# Editing a minibinder against a Fusobacterium DMP19 family protein

The starting design was an 81-residue minibinder that lay across a largely helical surface of its target, a DMP19 family protein from Fusobacterium. All structures and binding effects here come from computation, not experiment.

Target sequence: MEVTEDLWWKTFEKYGEKFAEAKPNYDNLDEKTQEIGVLFQYELDIYNGGFLQAFCNWGYNSYLLEIKALEKIGANNSKRILEECYSVIVKLENDDRLKELWDIPKYLTVEDEEKLNSLDEEYWEDEDNIMEKMYNFYIK

Starting binder: MPTDRINISLMELFLLPEEERKRVLRLLYERVQAYKADPDPDNLPRFGLAPNQDPLITEEMVDMTNEEFAAAIREQQAKRR

Modelled complex:
């Protein structure tokens, strides 16, 4: 079934809202709300500012939840891409220069940025059809 | 300004009252333009800046109603898909 942008937003927007309202304590949400919520927020931020925006806004624990949720809905190409994105920045994980997550882009090389740009473009191609996979897994 | 910090997700921006969203979005837009003109890692706008990409946020969007803004963002994201 083809899932339109309007159907996807109407169906899942409230889960995204609940996820944002719970920040940073997502454990108070049930499992379904955590999964849909993080998937929704990652879609918004990745299409706005790429993986860096999503990761720097939502953090490592949300990244882990996103990876699990992508696997759960069968979006394995998207999962692979985000794991490759994380592999670019993991070298900074314990870097004393990071006072906050949004310091990460300051310490990336040009090569790191080019890799992340390429991965973002690949993610935007949306081979998995994330909207359809979400709808089929959580609604149907 | 309670939201003069620039660390805001797209959903959090959608949830602001309209006048506050316009103010915050104006600040975000201006910081993206300043960074493009004079890149300084200490002044990263932290919103709407993907490397090698035009920013999603246009000056026209700043003055939109919340309903118009949400529709414009949905349309831009649909184009990237």
């Amino acid at each position: 079934m083809e899932v339109t942008e309007d159907l996807w937003w109407k169906t899942f927007e409230k889960y995204g809202e609940k996820f944002a309202e719970a920040k940073p304590n997502y454990d108070n949400l049930d499992e379904k709300t955590q999964e849909i919520g993080v998937l929704f927020q990652y879609e918004l931020d990745i299409y706005n500012g790429g993986f860096l925006q999503a990761f720097c806004n939502w953090g490592y624990n949300s990244y882990l939840l996103e990876i699990k949720a992508l696997e759960k809905i069968g979006a394995n190409n998207s999962k692979r891409i985000l794991e490759e994105c994380y592999s670019v920045i993991v070298k900074l994980e314990n870097d004393d220069r990071l006072k906050e997550l949004w310091d990460i882009p300051k310490y990336l090389t040009v090569e790191d940025e080019e890799k992340l740009n390429s991965l973002d473009e690949e993610y935007w191609e949306d081979e998995d059809n994330i909207m359809e996979k979400m709808y089929n897994f959580y609604i149907k | 300004m309670p939201t003069d910090r620039i660390n805001i997700s797209l959903m959090e921006l959608f949830l602001l009252p309209e006048e506050e969203r316009k103010r915050v979005l104006r600040l975000l837009y201006e910081r993206v333009q300043a960074y493009k003109a004079d890149p300084d890692p200490d002044n990263l706008p932290r919103f709407g800046l993907a490397p090698n990409q035009d920013p999603l946020i246009t000056e026209e969007m700043v003055d939109m109603t919340n309903e118009e803004f949400a529709a414009a963002i949905r349309e831009q994201q649909a184009k990237r898909r």

In binder helix 1, L10 and M11 rested on target L44, with M11 also reaching target F40. A long binder loop ran past target W102, N48 and W124. From helix 3 and the tail, binder R74 paired with target E13, and binder R81 with target E5 and E43.

Edits always refer to the binder. Each variant was compared with the baseline, the best design up to that point.

## 1. R46H+L49K+Q53H

Binder R46 paired with target E100 and leaned on W102, L49 grazed target N48 and G49, and Q53 lay against target W124. For binding, these edits were predicted to be neutral, and the baseline stood. H46 kept only target W102, while K49 and H53 made little contact, suggesting that the salt bridge was dispensable here.

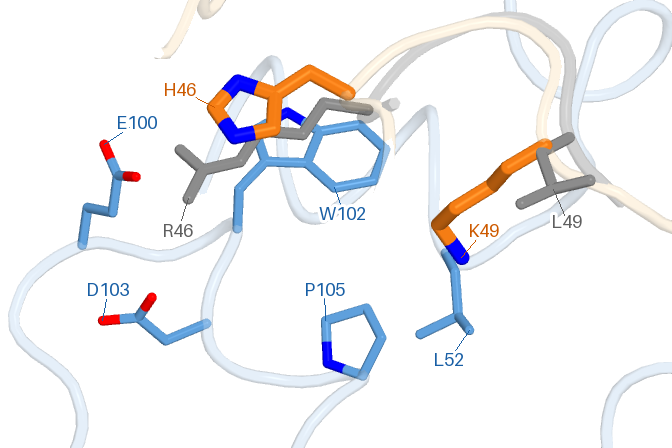
R46H and L49K near target L52, E100 and W102, with old side chains gray, new ones orange and target residues blue. Throughout, dashed lines are the polar contacts of just the one model drawn; a bond that most other predictions lack is treated as absent in the text.

## 2. R46W+Q53R

Binder R46 again contacted target E100 and W102, and binder Q53 touched only target W124. The predicted outcome was a gain of affinity, and both edits were carried forward. W46 retained target W102 without the salt bridge. R53 kept target W124, hydrogen-bonded to N117 and paired with D120. Arginine plausibly suited this aromatic and acidic patch, although neither edit was tested alone.

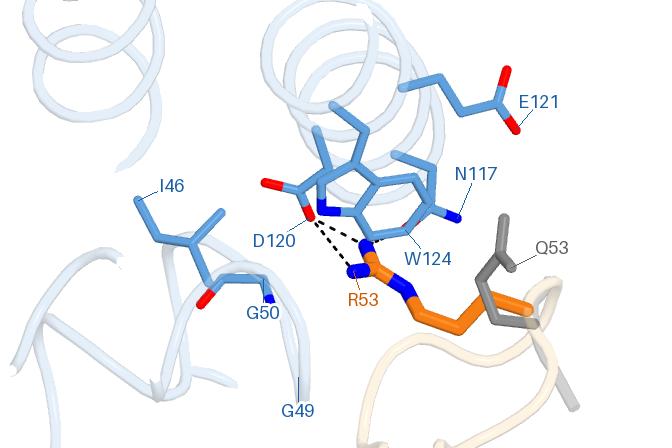
Q53R near target N117, D120 and W124.

## 3. F14N+R53Q+Q77F

Binder F14 touched target W9, R53 engaged target N117, D120 and W124, and Q77 lay on target Y47 and hydrogen-bonded to the target L44 backbone. The computed consequence for complex formation was a loss, so the edits were dropped. F77 nestled among target W8, W9 and Y47, but N14 had no stable partner and binder Q53 kept only target W124. Those losses may have outweighed the added aromatic packing.

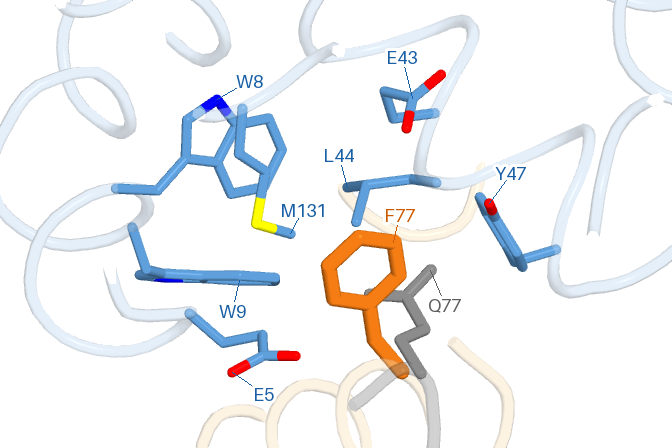
Q77F near target W8, W9, L44 and Y47.

## 4. W46M+R81S

Binder W46 rested on target W102, while R81 bridged target E5 and E43 and lay against Y47 and M131. We would expect this variant to bind far more weakly than the baseline, and it was discarded. It could not be placed reliably on the target. Serine lacks arginine's reach and charge, a possible cause that could not be separated from W46M.

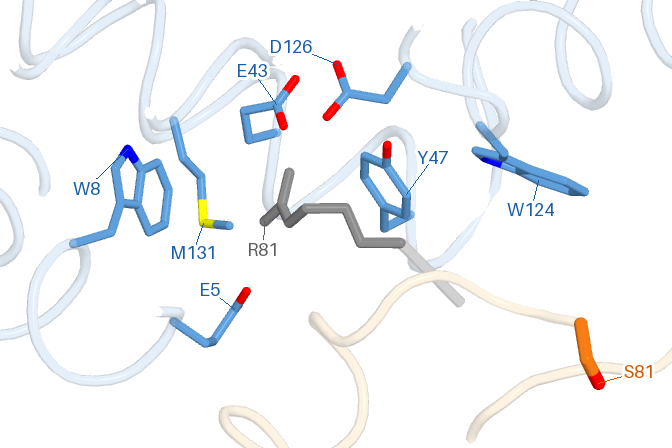
R81S laid onto the earlier design's pose, near target E5, E43, Y47 and M131.

## 5. L10Y

Binder L10, in helix 1, sat against target L44 and N48. In the complex, L10Y was modelled as an affinity-reducing change, so leucine stayed. Tyrosine kept both contacts and added a hydrogen bond to target N48. The contacts did not explain the loss.

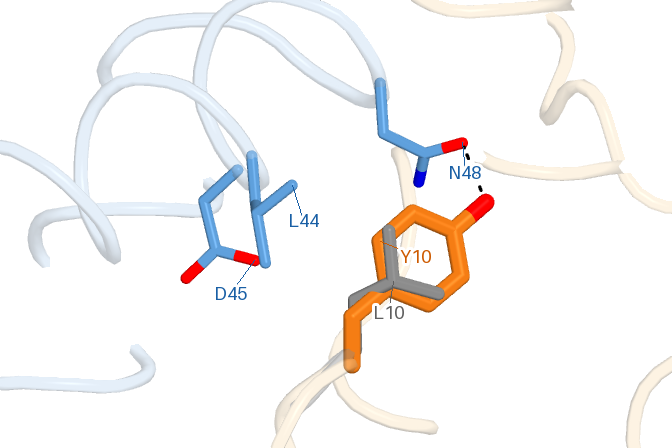
L10Y near target L44, D45 and N48.

## 6. R5Y+L10W+G48I+Q77M

Binder R5 paired with target E100 and D103 near the like-charged K106. L10 touched target L44 and N48, G48 skimmed target N48 and Q53, and Q77 met target L44 and Y47. The combination was predicted to be neutral for binding and was not kept. Y5 and I48 made no lasting contact, whereas W10 added target D45 and M77 added target E5. Gains and losses may have cancelled.

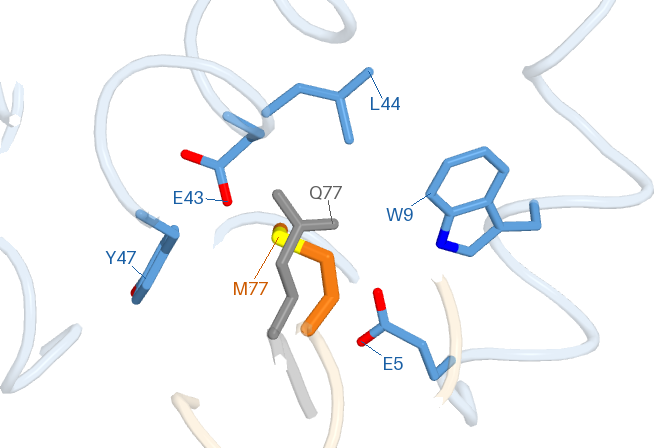
Q77M near target E5, L44 and Y47.

## 7. A50N

Binder A50, in the long loop, had no consistent partner in the baseline. The prediction was a gain of affinity, and A50N joined the baseline. Asparagine hydrogen-bonded to the target G49 backbone and touched W102, while its own backbone bonded to target Q53. The amide probably helped by offering hydrogen bonds that alanine's methyl group could not.

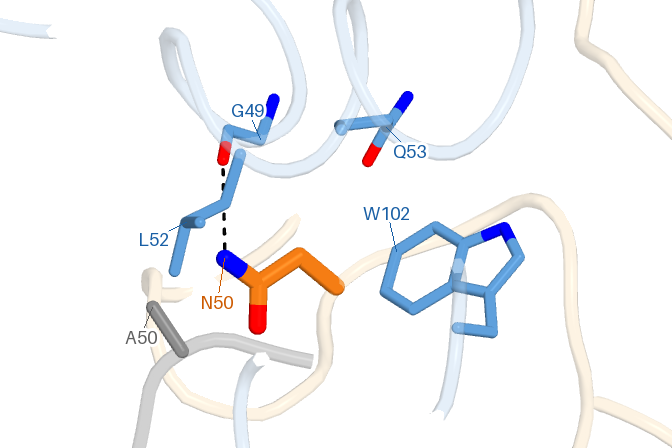
A50N near target G49, Q53 and W102, with the old binder laid onto the new pose.

## 8. L15V+A78G

Binder L15 leaned on target E17, and A78 brushed target E5. Complex formation was computed to suffer, and the baseline was retained. V15 touched target E17 and E21, and G78 stayed marginal, but two hydrogen bonds from the binder loop disappeared. Valine and glycine both favor helices less than the residues they replaced, which may have contributed.

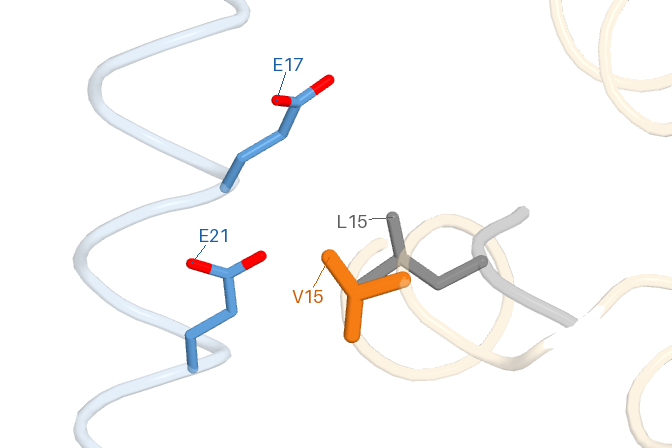
L15V near target E17 and E21.

## 9. S9L+L10H+R74F+R81V

Binder S9 touched target N57 and W58, and L10 touched target L44 and N48. R74 paired with target E13, and R81 with target E5, E43 and D126. Binding was expected to be far weaker than the baseline's, and the variant was set aside. No dependable pose emerged. Removing two arginines from an acidic surface was a plausible cause, though no edit was isolated.

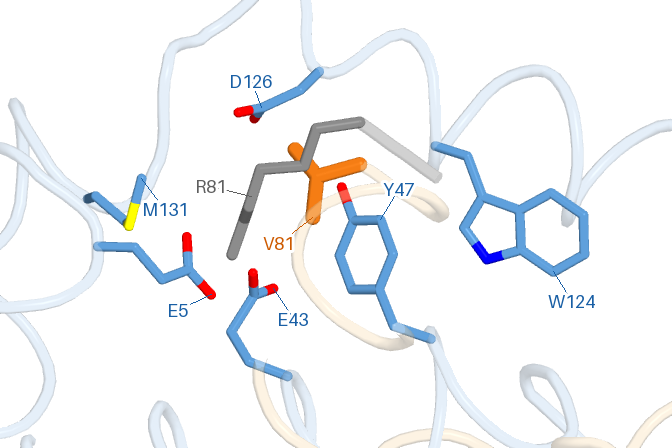
R81V laid onto the earlier design's pose, near target E5, E43 and D126.

## 10. W46R

Binder W46 by now had no persistent target contact. The reversion was modelled as affinity-reducing, so tryptophan remained. R46 regained target E100 and W102, but hydrogen bonds from binder G48 to target N57 and from binder N50 to target G49 were lost. A shift in the loop may have cost more than the salt bridge returned.

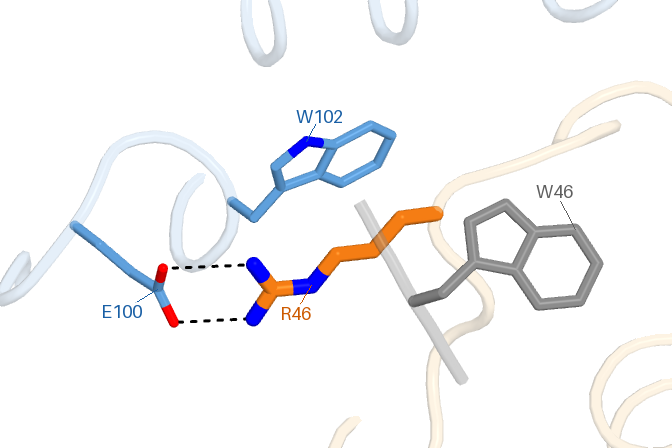
W46R near target E100 and W102, with the old binder laid onto the new pose.

## 11. P41D+R53Y

Binder P41 grazed target K106, while R53 lay on target W124, bonded to N117 and paired with D120 and E121. The predicted effect on binding was neutral, leaving the baseline unchanged. D41 found no steady partner. Y53 covered target W124 and hydrogen-bonded to N117 and D120, suggesting that packing and hydrogen bonds could substitute for charge.

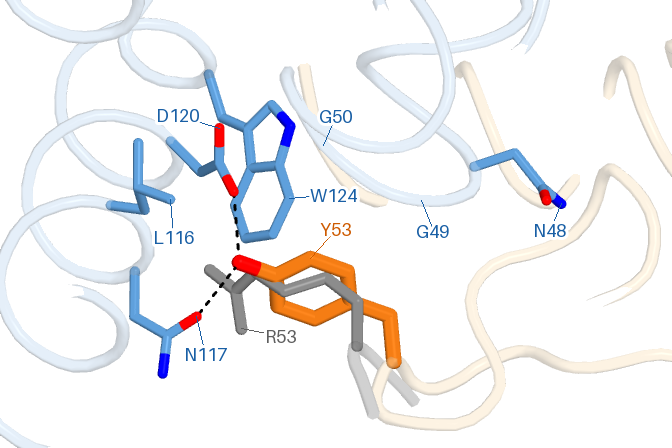
R53Y near target N117, D120 and W124.

## 12. P41E+G48V+R53Y+R74E

Binder P41 and R53 began as in the previous variant. The G48 backbone bonded to target Q53 and N57, and R74 touched target W9 and paired with E13. The predicted outcome was a large loss of affinity, and nothing was kept. E41 touched target K106 and Y53 retained target W124, but V48 lost its hydrogen bonds and E74 sat near acidic target E5 and D6. Since R53Y and a bulky residue at 48 had each appeared in neutral variants, charge repulsion at 74 was the leading suspect.

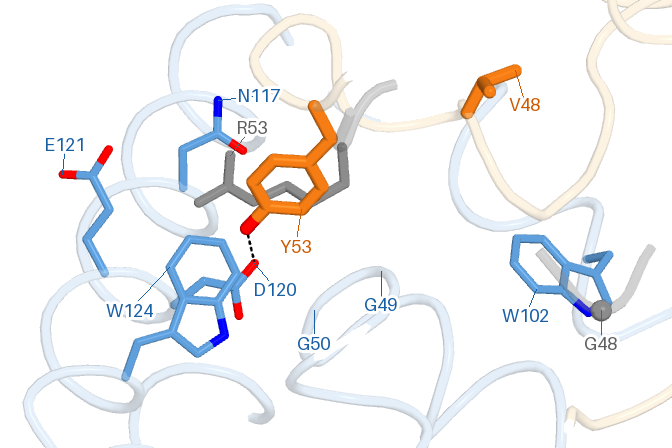
R53Y and G48V near target G49, W102, D120 and W124.

## 13. N7S+L15M+D54E+Q77L

Binder N7 and D54 only brushed target N57 and N48, respectively. L15 rested on target E17, and Q77 on target Y47. The computed consequence for complex formation was a large gain, and all four edits entered the baseline. S7 and E54 remained peripheral, M15 reached target A20 and E21, and L77 fitted against target E5, W9 and Y47. Better nonpolar packing from both helices was a likely reason, but the credit belonged to the group.

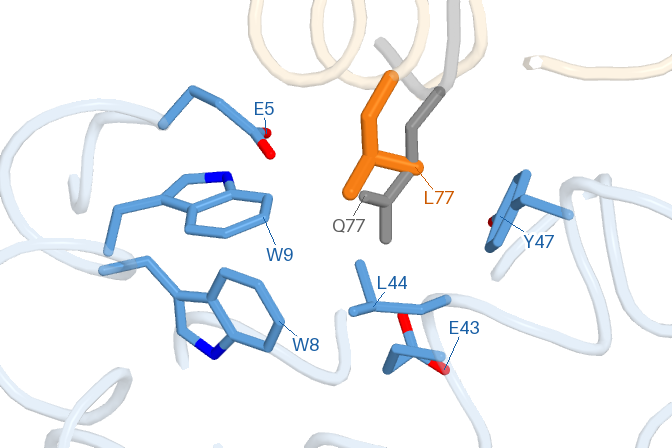
Q77L near target E5, W9 and Y47.

## 14. L10K+M11N+R53V

Binder L10 touched target L44 and N48, M11 lay among target G16, E17, F40, Q41 and L44, and R53 rested on target W124. We would expect far weaker binding than the baseline's, and the edits were rejected. The binder's placement was uncertain. Putting charged and polar groups into helix 1's hydrophobic contact probably hurt, and R53V may have added to the damage.

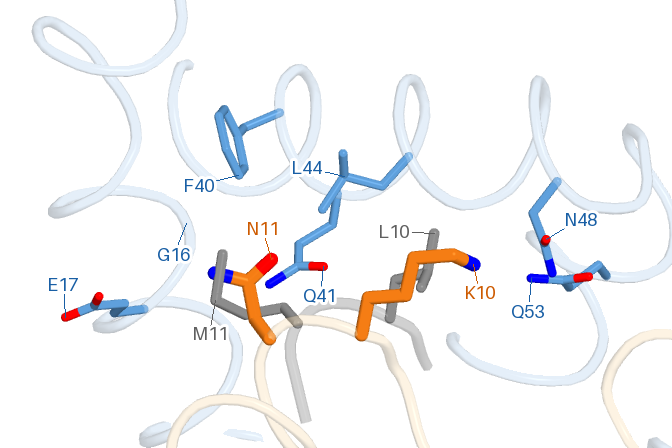
M11N and L10K near target F40, Q41, L44 and N48.

## 15. D42I+L56V

Binder D42 paired with target K106, while L56 touched target Y47 and N48. Together the edits were modelled as strongly affinity-reducing, and neither was retained. I42 lost the salt bridge, V56 kept target N48 but no longer reached Y47, and binder P55 and I57 lost their contacts with target N48. The loop seemed to have loosened at two points.

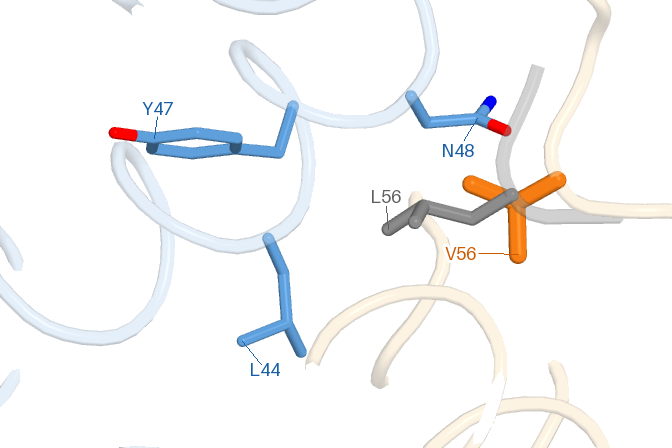
L56V near target L44, Y47 and N48.

## 16. N50K

Binder N50 now lay on target W124 and hydrogen-bonded to target D120 and the N117 backbone. For binding, N50K was predicted to be detrimental, so asparagine stayed. Lysine formed a salt bridge with target D120, but binder D42 lost target K106 and binder L49 lost target L52. Accommodating the longer side chain may have displaced other parts of the loop.

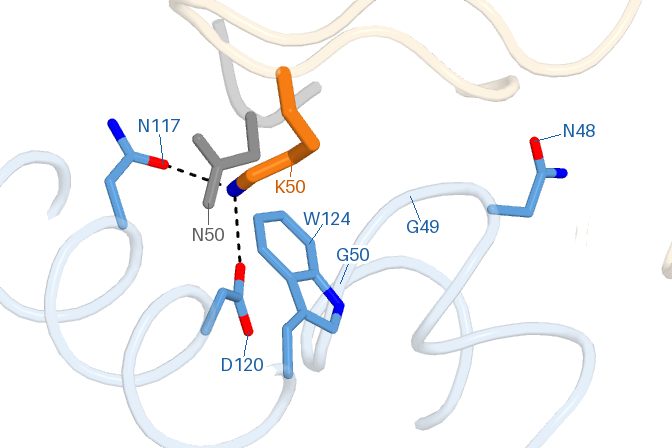
N50K near target N117, D120 and W124.

## 17. L10I+R31Q+W46R

Binder L10 touched target L44 and N48, R31 in helix 2 had no regular target partner, and W46 leaned on target W102. The predicted outcome was a gain of affinity, and all three edits were kept. I10 added packing against target D45, Q31 remained unengaged, and R46 paired with target E100 while keeping W102. Because W46R alone had been unfavorable, either its companions or the changed baseline probably made the difference.

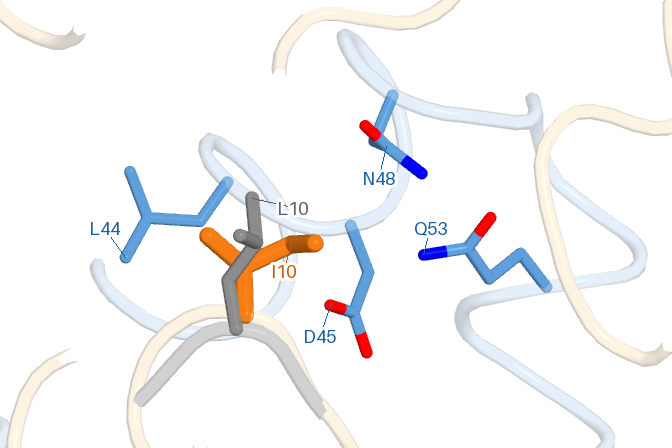
L10I near target L44, D45 and N48.

## What this target wants from a binder

The best design was variant 17, predicted to bind far better than the start, with a confidently modelled interface. It carried N7S+L10I+L15M+R31Q+A50N+Q53R+D54E+Q77L, with position 46 back at arginine.

Final binder: MPTDRISISIMELFMLPEEERKRVLRLLYEQVQAYKADPDPDNLPRFGLNPNREPLITEEMVDMTNEEFAAAIREQLAKRR

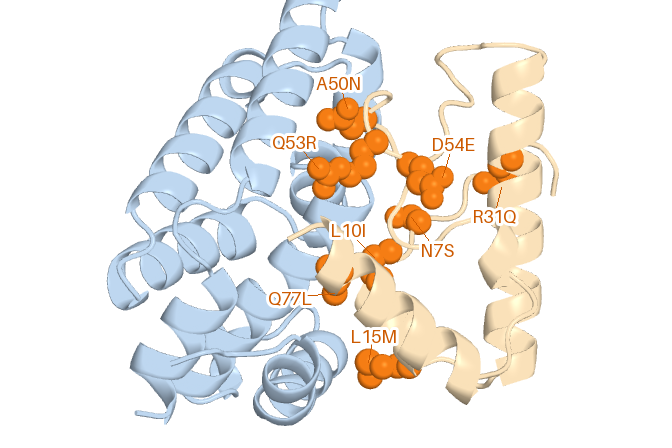
The final complex, with the target pale blue, the binder pale orange and side chains that differ from the start as orange spheres.

On the binder's helices, the predictions favored nonpolar side chains: isoleucine or leucine at 10 and methionine at 11 against target L44, methionine at 15 beside target E21, and leucine at 77 against target W9 and Y47. They also favored keeping binder R74 and R81 opposite target E13, E5 and E43. Most of these preferences came from grouped edits.

In the binder loop, single edits supported asparagine at 50 over alanine or lysine. Position 53 suited arginine or tyrosine, both able to cover target W124 and donate hydrogen bonds. Binder D42 and L56 appeared worth preserving, while position 46 showed no consistent preference.

The predictions argued against polar replacements at binder 10 and 11, stripping or reversing the charges at 74 and 81, and residues that weaken the helices. An extra hydrogen bond or salt bridge did not by itself improve predicted binding, so each should be weighed against what the rest of the interface loses.